# Designing a nanobody against an Enterococcus DUF771 protein

The target is a DUF771 domain-containing protein from Enterococcus, and the binder is a nanobody.

Target sequence: MTQLIESKISIKIPSNLILIEKAKVLELENQSLIGQTWNAKDVTNRLGGKDIRDWKLVFYKHREEVDIKNGGFVKFPTRKGMPWKFHAKMTAHFIDNHWKEFMETKDRF

Starting nanobody: QLQLVESGGGLVQAGGSMRLSCAASRNLDFYLMGWHRQAPGKQRELVAKIDDDGSYYADSVKGRFTISRDNTKNTVYLQMNSLKVEDTAVYYCAALDLKTGKIYWGQGTQVTVSS

Structure prediction before any mutation:
């Protein structure tokens, strides 16, 4: 026969900590953009699909600001075969701030 | 100025294949290349486009048409398979200068698919 002893305890959680489910922690880690480098396919996927859009025009228009050579977050291809590289977090913010411009480019070509 | 010259069009029976070529007057780096078509009485529509990072196809041609490019020859191709009568149109090669946004068009080549 198993006997059960129950008691009440109070556990104070420090104000700099929270309790969350392990599954939620893993989800947030998988969705984090910190430390990620994006390629051209990642940008295409972020902008709503698998098709090529004219989004490269927006980055070229803003090149003086966004080019890594000027302290930005985009490494532009300078020769044949060289891939685009994007700082994922900074690029996501740039897309959000220029969302209208990206959507207007969609139907040009 | 970029010049585009299409070739390879003509008459083909339904179910047949045809390959269009588009010769460019300069290197195609930093261009988004595309094929558009215009059937009689209809608006010009995108068929396919390609750059260094990938390709896109209109739903009406997916699985039947393939766009490709040969940068050593400054040439873009459209391989058209399983052709249908509704593919009959003037096909235009187009180039978008990704740095300036300027669009260049070829003169077009007629593709006629007979039943």
């Amino acid at each position: 026969m198993t006997q059960l002893i129950e008691s009440k305890i109070s556990i104070k959680i420090p104000s700099n900590l929270i309790l969350i489910e392990k599954a939620k922690v893993l989800e947030l880690e998988n969705q984090s953009l910190i430390g990620q480098t994006w390629n051209a396919k990642d940008v295409t996927n972020r902008l709503g699909g698998k098709d090529i859009r004219d989004w490269k025009l927006v980055f070229y228009k803003h090149r003086e600001e966004v080019d890594i050579k000027n302290g930005g977050f985009v490494k532009f291809p300078t020769r044949k075969g060289m891939p685009w590289k994007f700082h994922a977090k900074m690029t996501a913010h740039f897309i959000d701030n220029h969302w209208k411009e990206f959507m207007e480019t969609k139907d040009r070509f | 100025q970029l010049q585009l010259v299409e070739s390879g069009g003509g008459l083909v029976q339904a179910g047949g294949s045809m390959r269009l070529s588009c010769a460019a007057s300069r290197n195609l780096d930093f261009y988004l290349m595309g094929w558009h078509r215009q059937a009689p009485g209809k608006q010009r529509e995108l068929v396919a486009k390609i750059d260094d990072d990938g390709s896109y196809y209109a739903d009406s041609v997916k699985g039947r048409f393939t766009i490709s490019r040969d940068n050593t020859k400054n040439t873009v191709y459209l391989q058209m398979n399983s052709l249908k009568v509704e593919d009959t149109a003037v096909y235009y090669c187009a180039a978008l200068d990704l740095k300036t946004g300027k669009i260049y068009w070829g003169q077009g080549t007629q593709v006629t698919v007979s039943s």

The starting site combines charged and aromatic surfaces. The nanobody's CDR2 loop meets target I52 and K56, while CDR3 reaches target Y60, R108 and the terminal F109. Numbering is sequential along each chain and follows no antibody scheme.

All structures and binding effects here are computed, and none has been tested experimentally. Each candidate is compared with the parent sequence, the best design so far.

## D51F and S55R

Do D51F and S55R make the nanobody stick better?

Prediction: No, they make binding worse.

In CDR2, binder D51 forms a salt bridge with target K56 and rests against target I52, which binder S55 only grazes. Phenylalanine cannot keep that charge pair, and arginine adds positive charge nearby. Either could explain why the candidate has no reliable modeled pose.

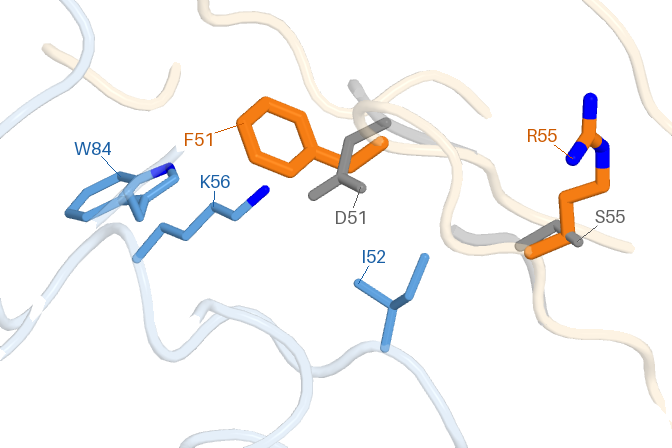
D51F and S55R on the parent pose, with old side chains gray, new ones orange, and target I52, K56 and W84 blue. Only one of the repeated predictions is pictured each time, with dashes for its possible hydrogen bonds; only those that persist from model to model count as bonds in the text.

## D53N and S55Y

Does the D53N, S55Y candidate bind more tightly than the parent sequence?

Prediction: No; binding is weaker.

Binder D53 also pairs with target K56 and touches target A40. Asparagine keeps its shape without its charge, while tyrosine adds bulk at position 55. The candidate's placement is uncertain, so lost attraction is only a possible cause.

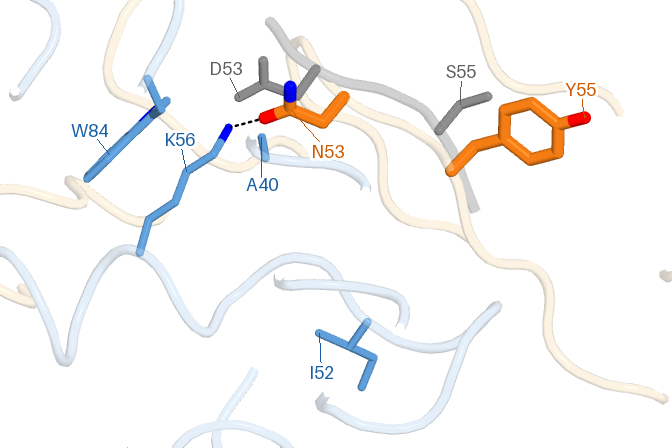
D53N and S55Y beside target A40, I52, K56 and W84.

## A94F and G101E

If we introduce A94F and G101E, should the binder improve?

Prediction: No, expect a decline.

In CDR3, A94 lies against target F109, and the G101 backbone hydrogen-bonds to target R108. No dependable pose emerges with the replacements. A ring may crowd F109, or glutamate may restrict a backbone shape that glycine allows.

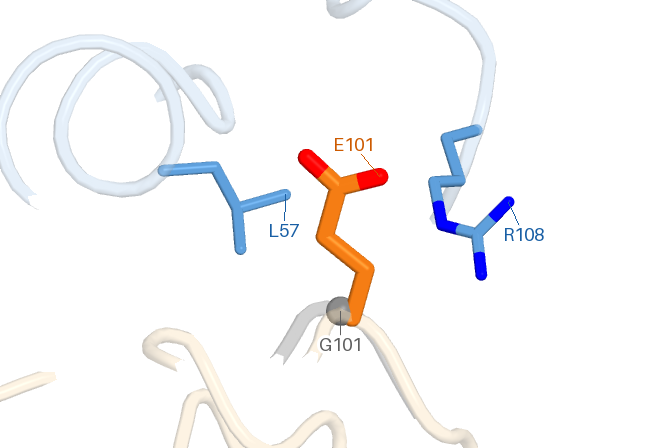
G101E on the parent pose, with target L57 and R108.

## G34A and G54A

Do G34A and G54A improve the nanobody's hold?

Prediction: No, they worsen it.

G34 in CDR1 brushes target F109, and G54 in CDR2 brushes target I52. Such faint contacts do not explain the decline, and the new pose is unresolved. Glycine's flexibility may matter to either loop.

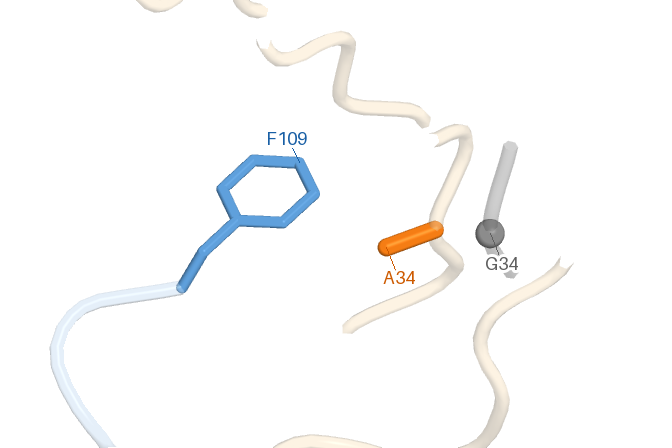
G34A beside target F109.

## D53Y and Y56F

Is binding tighter with D53Y and Y56F?

Prediction: No; it is weaker.

D53Y replaces an acid paired with target K56 with a bulky ring. Y56F removes the hydroxyl from a CDR2 residue resting on the target's own D51. Without a trustworthy pose, either could be responsible. The starting design remains the parent sequence.

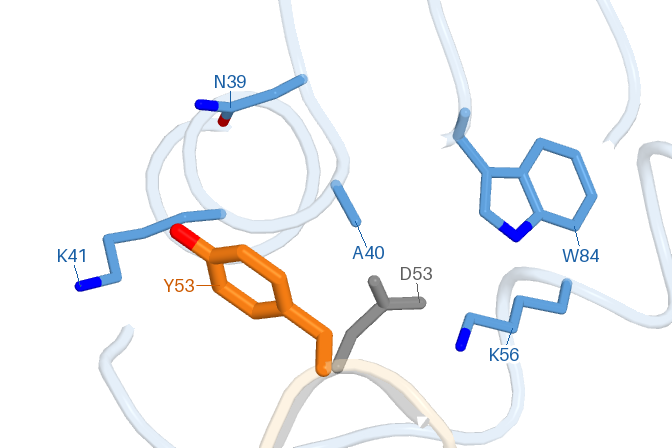
D53Y on the parent pose, with target A40, K41, K56 and W84.

## D52T and D53S

Should we expect a better binder from D52T and D53S?

Prediction: Yes, expect an improvement.

In CDR2, D52 has no stable target partner, whereas T52 hydrogen-bonds to target Y60 and the P77 backbone and lies against T78. Binder S53 trades the salt bridge with target K56 for a hydrogen bond and nestles against target P77 and W84. Small, neutral hydroxyl side chains seem to suit this spot.

The whole nanobody also shifts. Binder K49 gains a salt bridge to target D107, binder D51 meets target Y60, and binder Y56 hydrogen-bonds to target R53. In exchange, binder L98, K99 and G101 lose their respective contacts with target K56, Y60 and R108. Both changes enter the parent sequence.

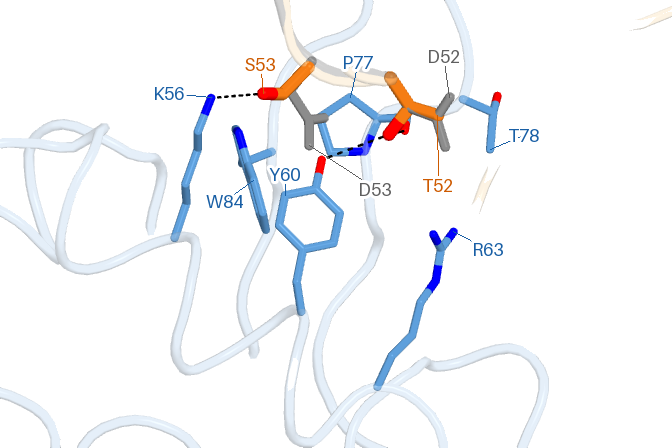
D52T and D53S, with the earlier binder overlaid on the candidate's pose, among target K56, Y60, P77, T78 and W84.

## S53R and I103V

Do S53R and I103V help the nanobody stick?

Prediction: No, they make binding far worse.

Binder S53 fits among target K56, P77 and W84, where a long, positive arginine may be crowded and repelled. In CDR3, I103V shortens a side chain touching target F109. The candidate cannot be placed reliably.

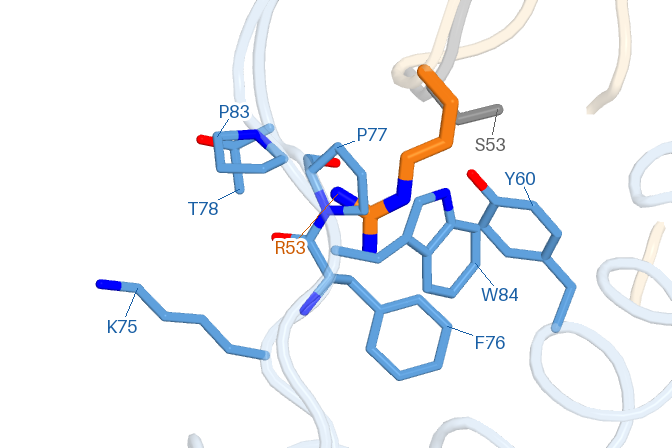
S53R on the parent pose, with target Y60, P77, T78 and W84.

## T52Y and I103F

Does the T52Y, I103F candidate bind more tightly?

Prediction: No; binding is much weaker.

Tyrosine's hydroxyl probably sits too far out to reproduce the bonds from binder T52 to target Y60 and P77. Phenylalanine at binder position 103 may also be too large beside target F109. No clear pose confirms either idea.

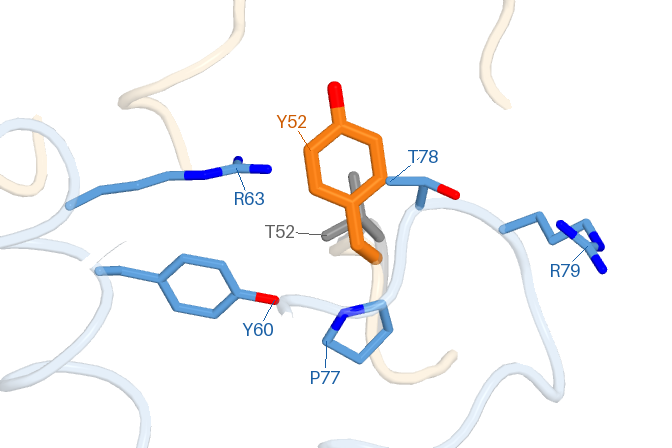
T52Y near target Y60, R63, P77 and T78.

## T52D and L98G

If we introduce T52D and L98G, should binding improve?

Prediction: No, expect a steep decline.

Restoring aspartate removes the hydroxyl that can donate a hydrogen bond to the target's P77 backbone. Glycine deletes the CDR3 side chain resting on target Y60. Both losses could matter, though the resulting pose is uncertain.

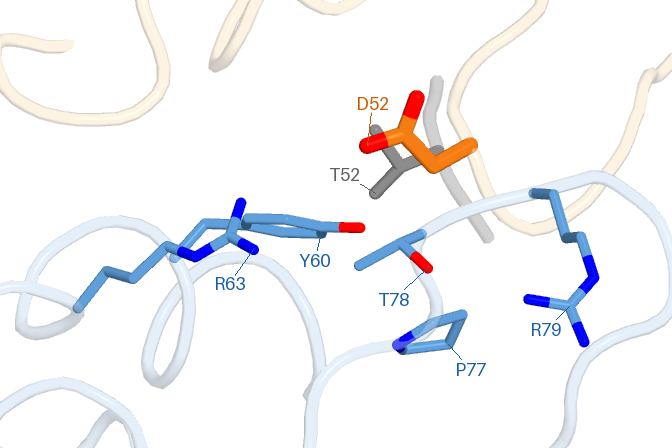
T52D near target Y60, R63, P77 and T78.

## L32F and D51Y

Do L32F and D51Y give the nanobody a better grip?

Prediction: No, they make binding far worse.

L32 in CDR1 touches target F109, while binder D51 pairs with target K56 and lies against Y60. Two larger rings may overfill these spaces, and tyrosine cannot form the salt bridge. No convincing pose emerges, and the parent sequence stands.

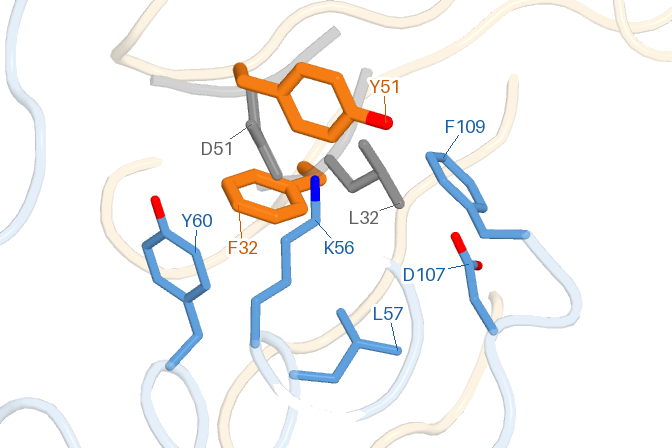
L32F and D51Y with target K56, Y60, D107 and F109.

## S55T and L98Y

Does the S55T, L98Y candidate bind more tightly than the parent sequence?

Prediction: Yes, it binds much more tightly.

Binder L98 touches target Y60, whereas Y98 spans both L57 and Y60. The broad ring plausibly covers more of this helix's nonpolar face. Binder position 55 makes no lasting contact as serine or threonine, so the contacts point toward Y98, although a contribution from T55 cannot be excluded. Both changes are carried forward.

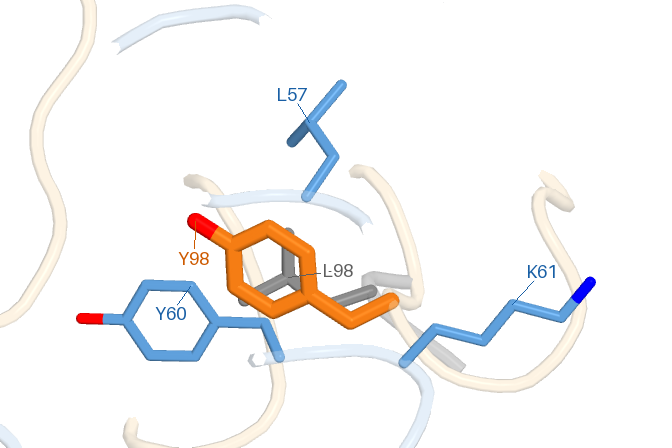
L98Y beside target L57, Y60 and K61.

## K49N and D51L

Should the binder improve with K49N and D51L?

Prediction: No, expect a large decline.

In CDR2, K49 pairs with target D107, touches F109 and hydrogen-bonds to its backbone. Binder D51 pairs with target K56. Neutral replacements can keep neither salt bridge, which may be why the candidate finds no credible pose.

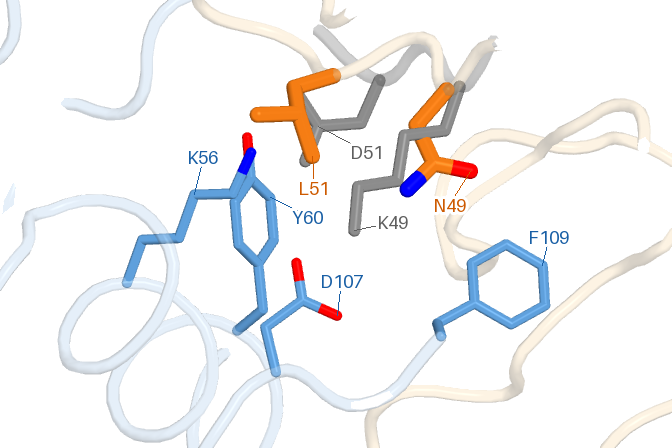
K49N and D51L on the parent pose, with target K56, Y60, D107 and F109.

## K49N and A95Q

Do K49N and A95Q make the nanobody stick better?

Prediction: No, they make binding much worse.

Binder N49 still touches target F109 but loses the bond to its backbone and the salt bridge to D107. In CDR3, position 95 only skims F109 before and after. Losing lysine's reach and charge is the likelier cause, though Q95 could disturb its loop.

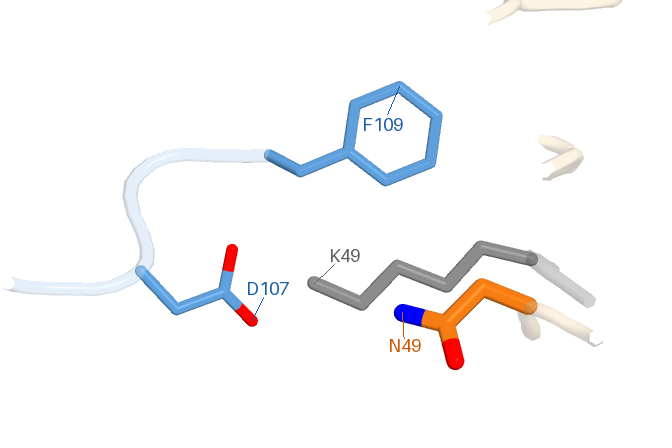
K49N beside target D107 and F109.

## D51S and K99T

Is binding tighter with D51S and K99T?

Prediction: No; it is far weaker.

Binder D51 and CDR3's K99 form salt bridges with target K56 and E64, respectively. Serine scarcely reaches target K56 and Y60, and threonine only grazes K61. A new hydrogen bond from binder S53 to target Y60 apparently cannot replace the lost charge pairs.

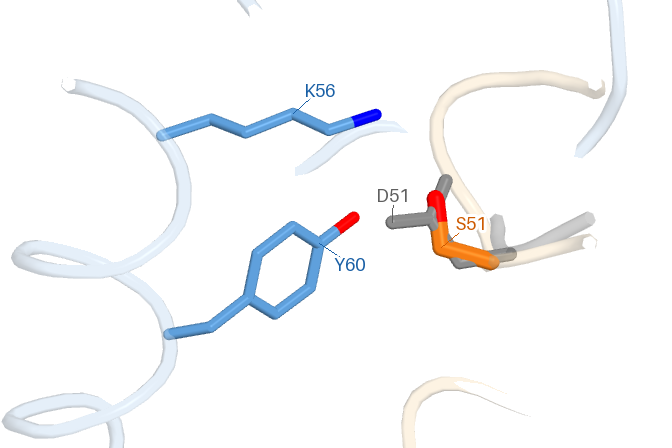
D51S beside target K56 and Y60.

## Y98L and I103T

If we introduce Y98L and I103T, should we expect a gain?

Prediction: No, expect a sharp decline.

Binder L98 keeps contact with target Y60 but gives up L57. Binder T103 still meets target F109, though with a smaller, more polar surface, and binder Y56 loses its hydrogen bond to target R53. This supports the value of tyrosine at 98 without isolating it.

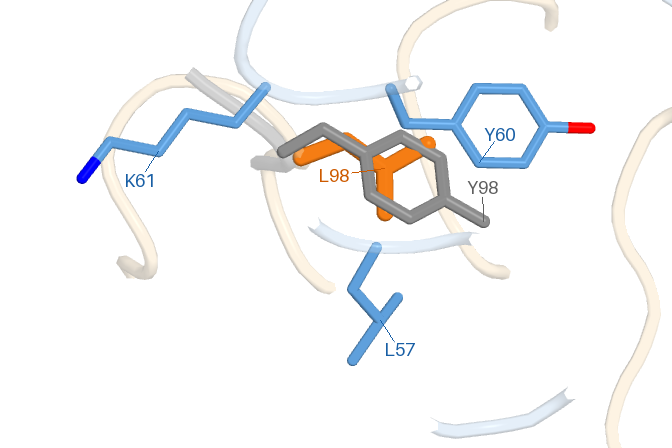
Y98L beside target L57, Y60 and K61.

## S53D and Y98E

Do S53D and Y98E strengthen the nanobody's hold?

Prediction: No, they weaken it greatly.

Binder S53 sits closely against target Y60, P77 and W84, where burying a charge may be costly, even though aspartate pairs with target K56 in the starting pose. Glutamate at 98 offers no ring to cover target L57 and Y60. The candidate's own placement is unresolved, and neither change is kept.

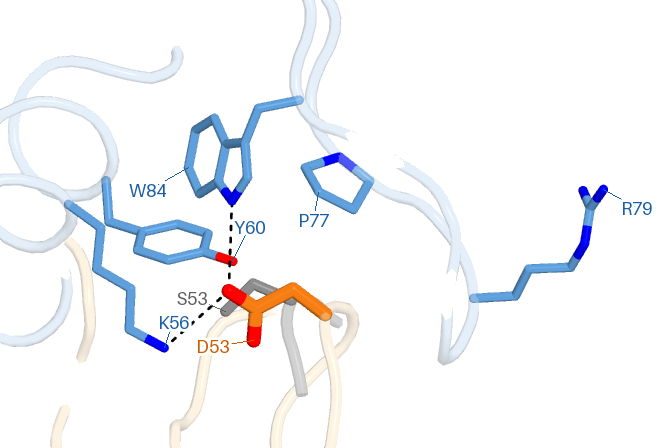
S53D among target K56, Y60, P77 and W84.

## The resulting design

The best design carries D52T, D53S, S55T and L98Y. It is predicted to bind far better than the start, with a confidently modeled interface.

Final nanobody: QLQLVESGGGLVQAGGSMRLSCAASRNLDFYLMGWHRQAPGKQRELVAKIDTSGTYYADSVKGRFTISRDNTKNTVYLQMNSLKVEDTAVYYCAALDYKTGKIYWGQGTQVTVSS

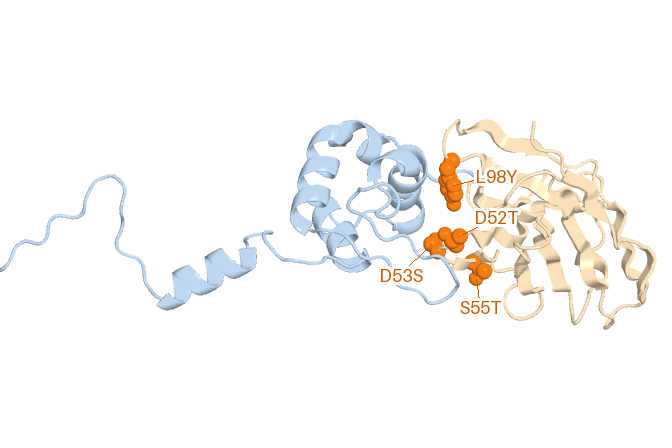
The final complex, with the target pale blue, the binder pale orange and the changed side chains as orange spheres.

## What this target wants

The predictions favor complementary charges: binder K49, D51 and K99 opposite target D107, K56 and E64. They also favor small hydroxyl side chains at binder positions 52 and 53, hydrogen-bonding around target K56, Y60 and P77, with binder Y56 engaging target R53.

For nonpolar contact, they favor a tyrosine ring at binder position 98 across target L57 and Y60, while binder L32, H36, A94, L96 and I103 surround target F109.

Because the changes come in pairs, lessons about single positions are inferences. With that caution, the predictions argue against neutralizing the final salt bridges, placing bulky or charged residues at 52 or 53, removing the ring at 98, or resizing the side chains around target F109.